# Mutating an antibody Fv against a BON domain-containing protein

The target was a BON domain-containing protein from the Rhizobium/Agrobacterium group: MFLSNLQPTSNFEFSCQHGISCDREAIDMELNYLADFDRRDLSVDVNGEKILLEGAVRTQRDVERAMRVASEIAGFDRIVNRLVSVS

The starting Fv, with heavy and light chains each numbered sequentially, was: VH: EVTLKESGPALVKPTQTLTLTCTFSGFSVDINIDSVGWIRQPPGKALEWLANIYFNDVKIYNPSLKNRLTISKDTSKNQVVLTMTNMDPVDTATYYCARPTDIGFDVWGQGTMVTVSS VL: DIQMTQSPSSLSASVGDRVTITCLASEDIDNELAWYQQKPGKAPKLLIYADDYLASGVPSRFSGSGSGTDYTLTISSLQPEDFATYYCQQDYGDIYTFGGGTKVEIK

Predicted complex (target, then binder):
């Protein structure tokens, strides 16, 4: 699934408007909707002023997909990437 | 628009170390994800993947060549460097850099021919 | 490493023919397979990814199918510009393996 193709369709409405907790919820929700993406061992948490991506995904390409989703919502500088690939 | 271009020596002697550079541009996203891979192709033969370096500096090597390969990235120059030690005539090939994505290697450089000859 | 066995190694066909090329993976790759087209002197071009999705700009006469270990590229009606060498490639994990290639030649 192309990340760029998912973003043009803005049919989804979030319940919160601002803040890092809102960004965390948005990221968590978007990761649930990624095609061909196993997030069972992935967590999205707030850590201070940053959002922490932690756990394992199948491939390094999936690390990049998760990182792209998170960065588009919260900004690259606000994401702490601790994902590893297990393949 | 994304572009990649390989550069390096066209001729290397056996046992020498090959150093290739991939210069990339237009990795289009605001988030600066700039992952690059290397693939080679001996004349008339199949493609062989060599190594990838990802945006987060994770490096993955072809296991059969791991002891001979080193990949690194200089983000300030938009360059990825592949080093391959102990070159042999069987390593004569066209070397490509390409962008590794979840949809495959979607953008390729034009390739650079490297000949290993005494 | 997952080995990819591609067949045939070459074939001859006429414009308008239906062409099929197969790849066998040494283990289940769960549809994580791409197909590339390469013309002489040029870099490979991505045609199909994730077994059956067409890359941008690829004509609909190209299609992929398969599951498990068995995968097929089909060209429904061969055109003059389709004479090339085709490669499959598995990307199930972080290690990539290409098939040996299939050269499609004009009859």

Every structure and outcome described here came from computational prediction, and none was measured.

## Mutant 1: heavy Ser35→Arg

Heavy Ser35, in CDR-H1, made a hydrogen bond to target Glu64. The predicted outcome of Ser35→Arg for engagement of the target was a large loss, and the starting design remained the incumbent.

The mutant could not be placed reliably on the target. Arginine might seem a natural partner for glutamate, but it was probably too long for a space that serine already bridged.

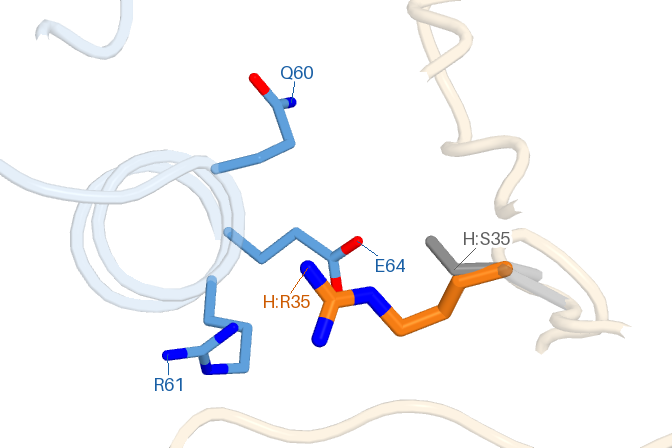
Heavy Ser35→Arg overlaid on the incumbent's pose, with the old side chain gray, the new one orange, and target Gln60, Arg61 and Glu64 blue. Each close-up shows one of several predicted models, with close polar atoms joined by dashes; the description keeps to bonds found in a majority of the models.

## Mutant 2: heavy Phe55→Leu and light Glu32→Asp

Heavy Phe55, in CDR-H2, lay against target Val63, Glu64 and Met67, while light Glu32, in CDR-L1, formed a salt bridge with target Arg58. Shrinking them to leucine and aspartate was predicted to be roughly neutral, and neither mutation was kept.

Leucine gave up Val63 but held the other two contacts, adding a backbone hydrogen bond to Glu64. Aspartate preserved the salt bridge, though close to the like charge of target Asp36. Heavy Asn56 switched its hydrogen bond from target Gln60 to Asn81. Small gains and losses may have cancelled.

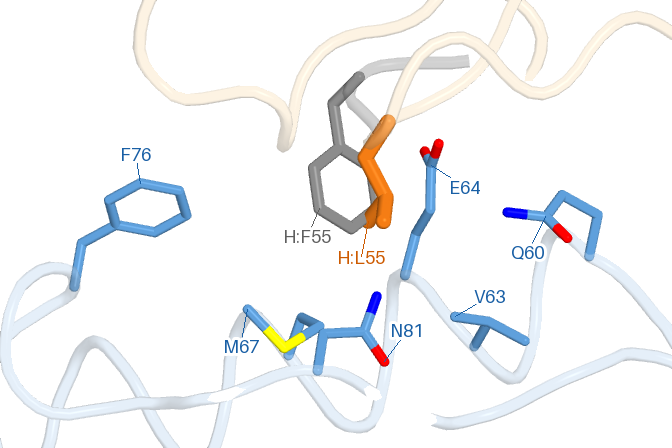
Heavy Phe55→Leu with target Gln60, Val63, Glu64, Met67, Phe76 and Asn81.

## Mutant 3: heavy Tyr54→Trp

Heavy Tyr54, in CDR-H2, rested against target Gln60. Per the model, Tyr54→Trp severely impaired recognition of the target, so tyrosine stayed.

No dependable complex emerged. Aromatic character alone was apparently insufficient, and the broader indole may not have fitted beside Gln60.

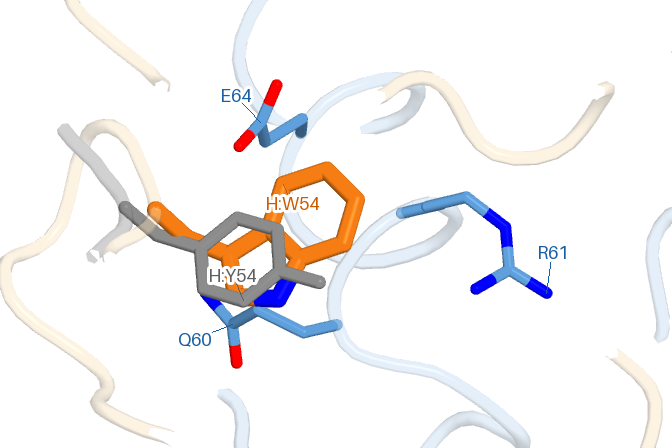
Heavy Tyr54→Trp overlaid on the incumbent's pose, with target Gln60, Arg61 and Glu64.

## Mutant 4: heavy Val29→Leu and Tyr54→Lys

Heavy Val29, in CDR-H1, had no consistent contact with the target, whereas heavy Tyr54 leaned on target Gln60. The computed outcome of Val29→Leu with Tyr54→Lys was a large loss of engagement, and both were discarded.

The prediction offered no trustworthy arrangement to inspect. Trading a contacting ring for a flexible, charged chain was the likelier cause, although leucine could also have disturbed CDR-H1.

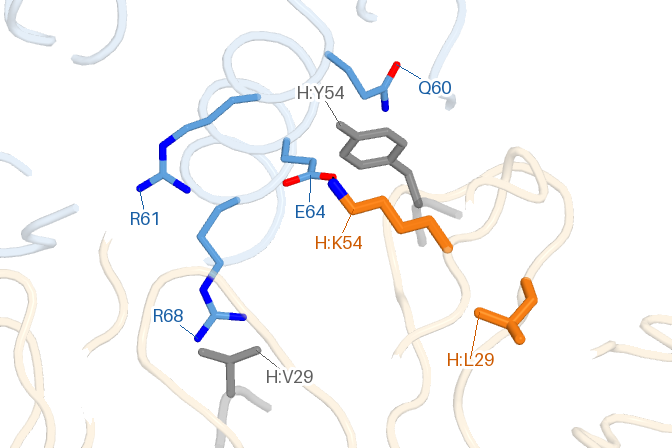
Heavy Tyr54→Lys and Val29→Leu with target Gln60, Arg61, Glu64 and Arg68.

## Mutant 5: light Tyr92→Gln and Asp94→Thr

Both mutations fell in CDR-L3. Light Tyr92 lay against target Arg58 and bonded to it through its own backbone. Light Asp94 contacted target Thr59 and Gln60, with hydrogen bonds to the Gln60 backbone, to Ser85 and, from its own backbone, to Ser87. The double mutant was predicted to be a far worse binder and was dropped.

Its position on the target was uncertain. Disruption of the aspartate's network was a plausible cause, but could not be separated from removal of the tyrosine ring.

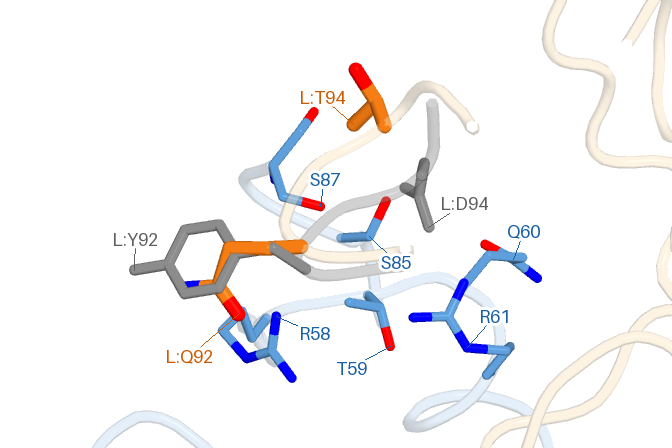
Light Asp94→Thr and Tyr92→Gln overlaid on the incumbent's pose, with target Arg58 through Arg61, Ser85 and Ser87.

## Mutant 6: light Glu32→Trp

Light Glu32 was the salt-bridge partner of target Arg58. Per the model, Glu32→Trp enhanced recognition of the target, and this mutant became the incumbent.

Tryptophan packed against both Arg58 and target Asp36. A broad, neutral ring probably suited this pair of opposite charges, since it could cover the arginine without repelling the aspartate, as either acidic side chain might have done.

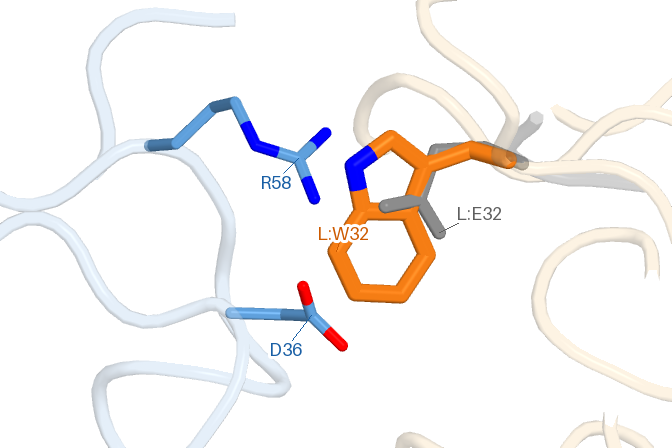
Light Glu32→Trp with target Asp36 and Arg58.

## Mutant 7: light Tyr92→Asp

In the new incumbent, light Tyr92 retained its backbone hydrogen bond to target Arg58. The predicted outcome of Tyr92→Asp for engagement was a loss, so tyrosine was retained.

Aspartate only grazed target Thr59 and Arg61, and the Fv shifted. Heavy Asp102 moved its salt bridge from target Arg65 to Arg68, and heavy Phe55 reached target Asn81. Meanwhile heavy Ser35 lost its bond to target Glu64, and light Trp32 left target Asp36. The tyrosine ring may have helped position its loop, and with it the whole Fv.

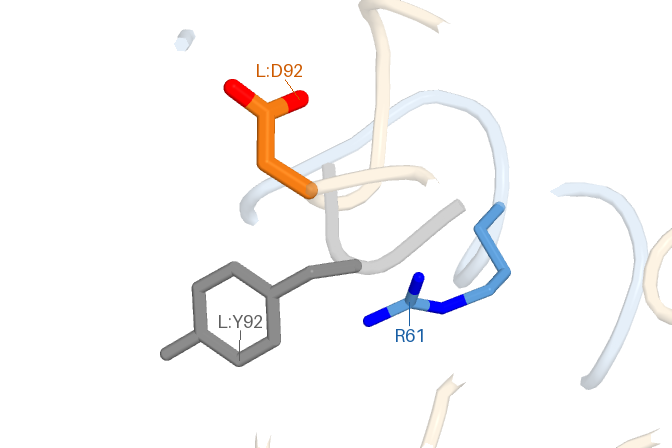
Light Tyr92→Asp near target Arg61, with the incumbent overlaid on the mutant's pose.

## Mutant 8: heavy Asp102→Asn

Heavy Asp102, in CDR-H3, sat against target Arg65 and formed a salt bridge with it. Asp102→Asn gave a much poorer predicted binder, and the incumbent stood.

The model found no convincing way to dock it. Because asparagine is nearly the same size as aspartate, the missing negative charge was the most likely explanation.

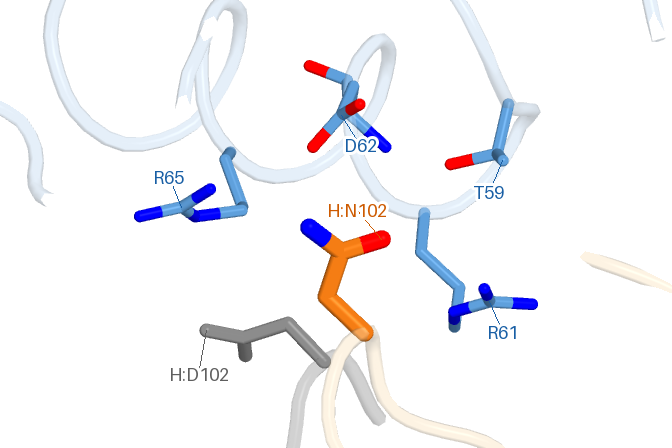
Heavy Asp102→Asn overlaid on the incumbent's pose, with target Thr59, Arg61, Asp62 and Arg65.

## Mutant 9: heavy Asn32→Pro and Ile33→Leu

In the incumbent's CDR-H1, heavy Asn32 and Ile33 both made backbone hydrogen bonds to target Arg68, and Ile33 also packed against Arg68 and target Phe76. Per the model, Asn32→Pro with Ile33→Leu improved recognition. Both joined light Trp32 in a new incumbent.

Proline now met Phe76, leucine lay along Arg68, and heavy Ile31 gained contact with target Glu72. Better packing, perhaps with a stiffer loop, seemed to outweigh the lost hydrogen bonds. Neither mutation could be credited alone.

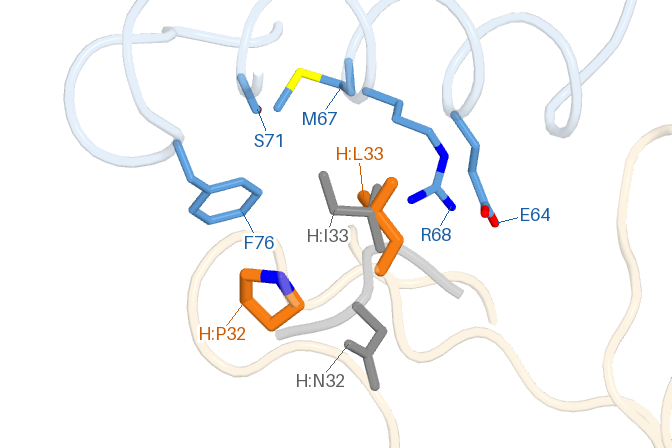
Heavy Ile33→Leu and Asn32→Pro with target Glu64, Met67, Arg68, Ser71 and Phe76.

## Mutant 10: light Asp30→Ser and Tyr92→Asp

Light Asp30, in CDR-L1, had no stable target partner, and light Tyr92 still bonded through its backbone to target Arg58. The modelled outcome of Asp30→Ser with Tyr92→Asp was a large loss of engagement, and neither was carried forward.

Serine merely brushed target Asp36, and the new aspartate scarcely reached target Thr59 and Arg61. CDR-H2 gained some contacts, but heavy Ile31 left target Ser71 and Glu72, and heavy Leu33 left target Arg68. Tyr92→Asp probably contributed, having been unfavorable alone, while the serine's share was unclear.

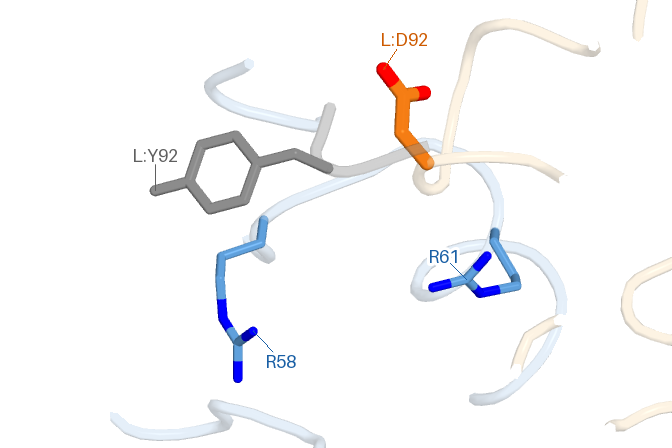
Light Tyr92→Asp with target Arg58 and Arg61.

## Mutant 11: heavy Pro100→Val and Asp102→Glu

In CDR-H3, heavy Pro100 made no persistent target contact, while heavy Asp102 both packed and paired with target Arg65. With valine and glutamate in their places, the Fv was predicted to be a worse binder, and the incumbent was unchanged.

Valine found no regular partner either. Glutamate kept the salt bridge but leaned on target Arg61 instead. Heavy Pro32 and Leu33 picked up target Met67 and Glu64, respectively, while heavy Ile31 lost target Ser71 and Glu72 and heavy Phe55 lost target Val63. The longer acid, the missing proline or both may have altered how the heavy chain sat.

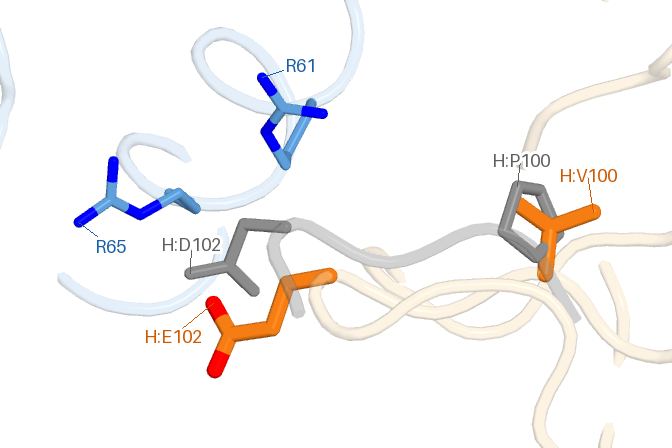
Heavy Asp102→Glu and Pro100→Val with target Arg61 and Arg65.

## Mutant 12: heavy Thr101→Val

Heavy Thr101, in CDR-H3, made only glancing contact with target Arg61. Per the model, Thr101→Val impaired recognition, so threonine stayed.

Valine was similarly peripheral, and heavy Asp102 even gained a backbone hydrogen bond to Arg61. The contacts did not explain this result.

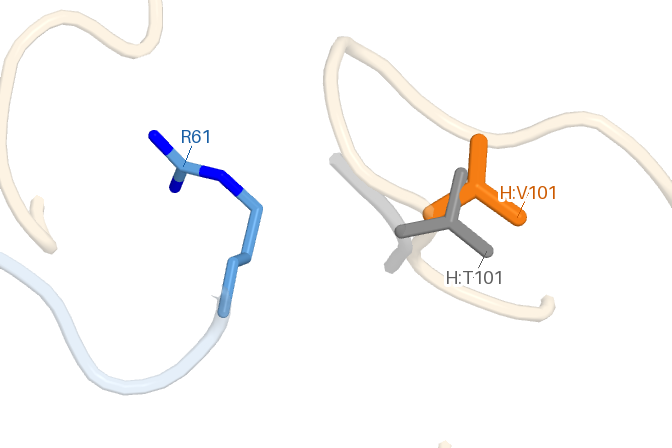
Heavy Thr101→Val with target Arg61.

## Mutant 13: light Asp94→Leu

Light Asp94 nestled against target Thr59 and Gln60 and was hydrogen-bonded to Gln60, Ser85 and Ser87. The predicted outcome of Asp94→Leu for engagement was a severe loss, and the mutation was rejected.

No reliable binding geometry remained. Leucine's side chain cannot form hydrogen bonds, so the site probably depended on the carboxylate's polar contacts. That reading also fitted the earlier double mutant with the shorter, uncharged threonine here.

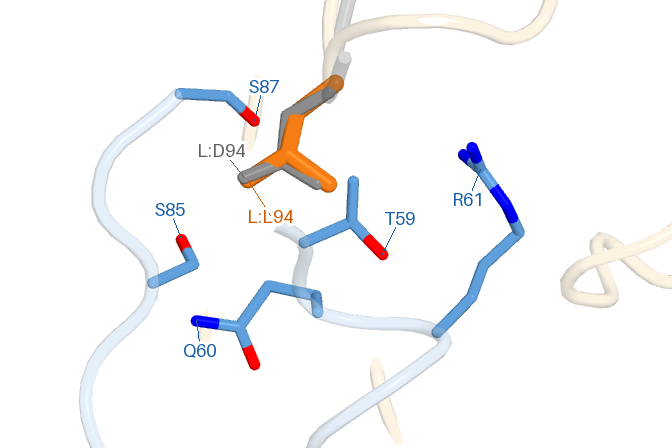
Light Asp94→Leu overlaid on the incumbent's pose, with target Thr59, Gln60, Arg61, Ser85 and Ser87.

## Mutant 14: heavy Ile31→Arg and Asn56→His

Heavy Ile31, in CDR-H1, lay against target Ser71 and Glu72. Heavy Asn56, in CDR-H2, by now only skimmed target Gln60, Val63 and Asn81. Ile31→Arg with Asn56→His gave a far weaker predicted binder, and both were dropped.

The complex was too uncertain to interpret. Arginine might have spoiled the packing or been repelled by target Arg68, but histidine could also have crowded its surroundings.

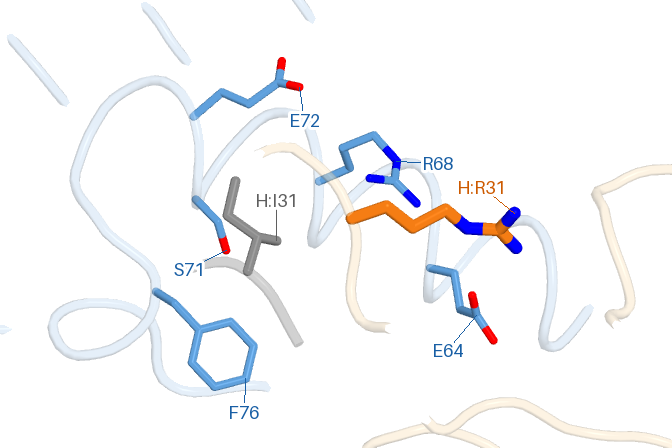
Heavy Ile31→Arg overlaid on the incumbent's pose, with target Glu64, Arg68, Ser71, Glu72 and Phe76.

## Mutant 15: heavy Leu33→Thr

Heavy Leu33 ran alongside target Arg68. Per the model, Leu33→Thr weakened recognition, and leucine was kept.

Threonine hardly reached the arginine. It probably lacked the length and nonpolar surface that had let both isoleucine and leucine pack there.

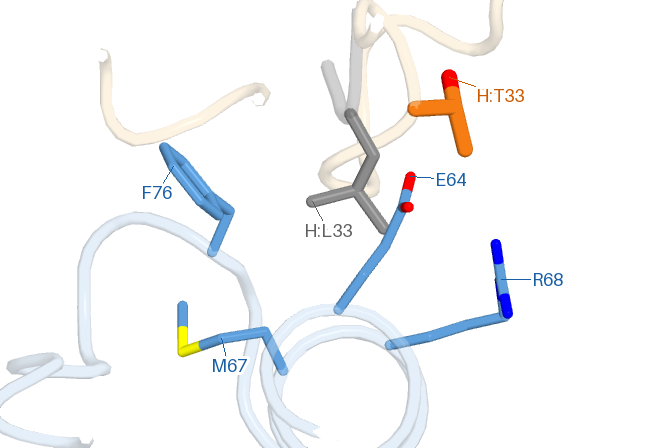
Heavy Leu33→Thr with target Glu64, Met67, Arg68 and Phe76.

## Mutant 16: heavy Tyr54→Arg

Heavy Tyr54 still rested on target Gln60. The computed outcome of Tyr54→Arg for engagement was a large loss, leaving the incumbent in place.

The Fv had no well-defined position on the target. Taken with tryptophan and, less cleanly, lysine, this suggested a site fitted to tyrosine's size and shape. Positive charge near target Arg61 may have been an added cost.

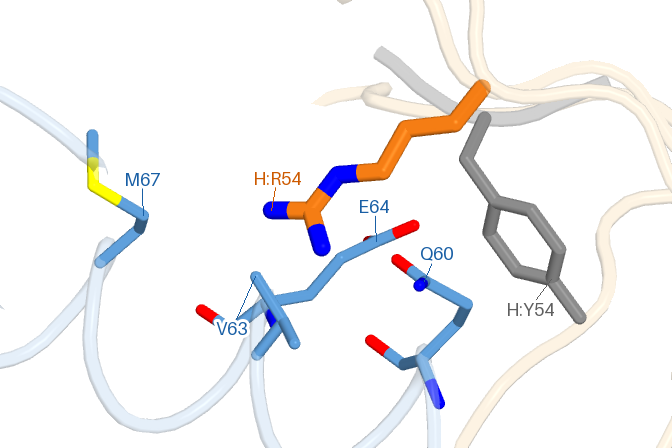
Heavy Tyr54→Arg overlaid on the incumbent's pose, with target Gln60, Val63, Glu64 and Met67.

## Mutant 17: heavy Leu33→His

Here heavy Leu33, the packing partner of target Arg68, became histidine. The mutant was predicted to be a far worse binder and was not adopted.

It yielded no credible complex. A rigid, polar imidazole was probably a poor substitute for an aliphatic side chain against the arginine.

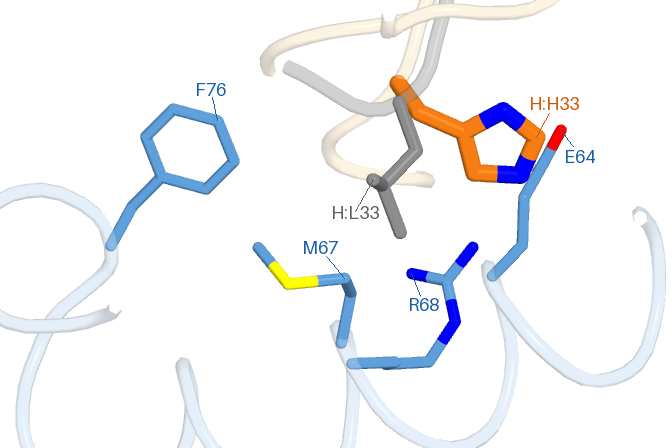
Heavy Leu33→His overlaid on the incumbent's pose, with target Glu64, Met67, Arg68 and Phe76.

## The final design

The best design was mutant 9, carrying light Glu32→Trp, heavy Asn32→Pro and heavy Ile33→Leu. It was predicted to bind far better than the starting Fv, through a confidently modelled interface.

Its sequence was: VH: EVTLKESGPALVKPTQTLTLTCTFSGFSVDIPLDSVGWIRQPPGKALEWLANIYFNDVKIYNPSLKNRLTISKDTSKNQVVLTMTNMDPVDTATYYCARPTDIGFDVWGQGTMVTVSS VL: DIQMTQSPSSLSASVGDRVTITCLASEDIDNWLAWYQQKPGKAPKLLIYADDYLASGVPSRFSGSGSGTDYTLTISSLQPEDFATYYCQQDYGDIYTFGGGTKVEIK

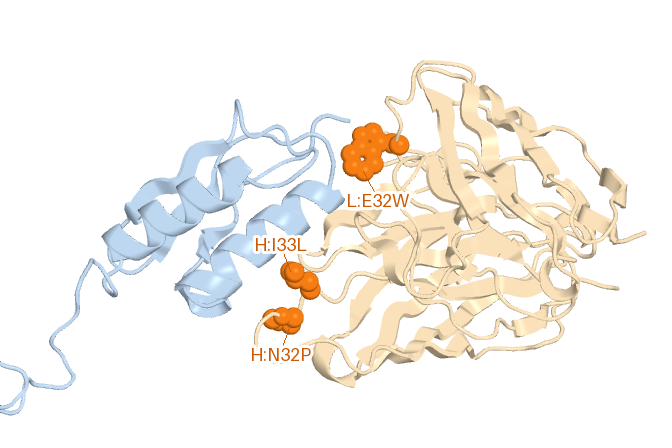
The whole final complex, with the target pale blue, the binder pale orange, and side chains that differ from the start as orange spheres.

## What the target wanted from a binder

The predictions favored keeping a closely fitted core against the target helix around Gln60 to Arg65. That meant a small hydrogen-bonding serine at heavy 35 for target Glu64, tyrosine at heavy 54 for target Gln60, and aspartate at heavy 102 for target Arg65. Heavy 55 supplied hydrophobic contact, with leucine tolerated in one double mutant. Light Tyr92 and Asp94 were best retained, while light Asp91, Gly93 and Tyr96, never varied, held target Arg61.

The predicted gains came from packing on either side of that core: a broad aromatic at light 32 over target Asp36 and Arg58, and proline with leucine at heavy 32 and 33 against target Phe76 and Arg68. The target's arginines thus differed, with Arg65 apparently needing a countercharge and Arg58 and Arg68 well served by neutral surfaces.

The predictions argued against arginine at heavy 35, larger or basic residues at heavy 54, polar residues at heavy 33, valine at heavy 101, aspartate at light 92, and removing the carboxylate from heavy 102 or light 94.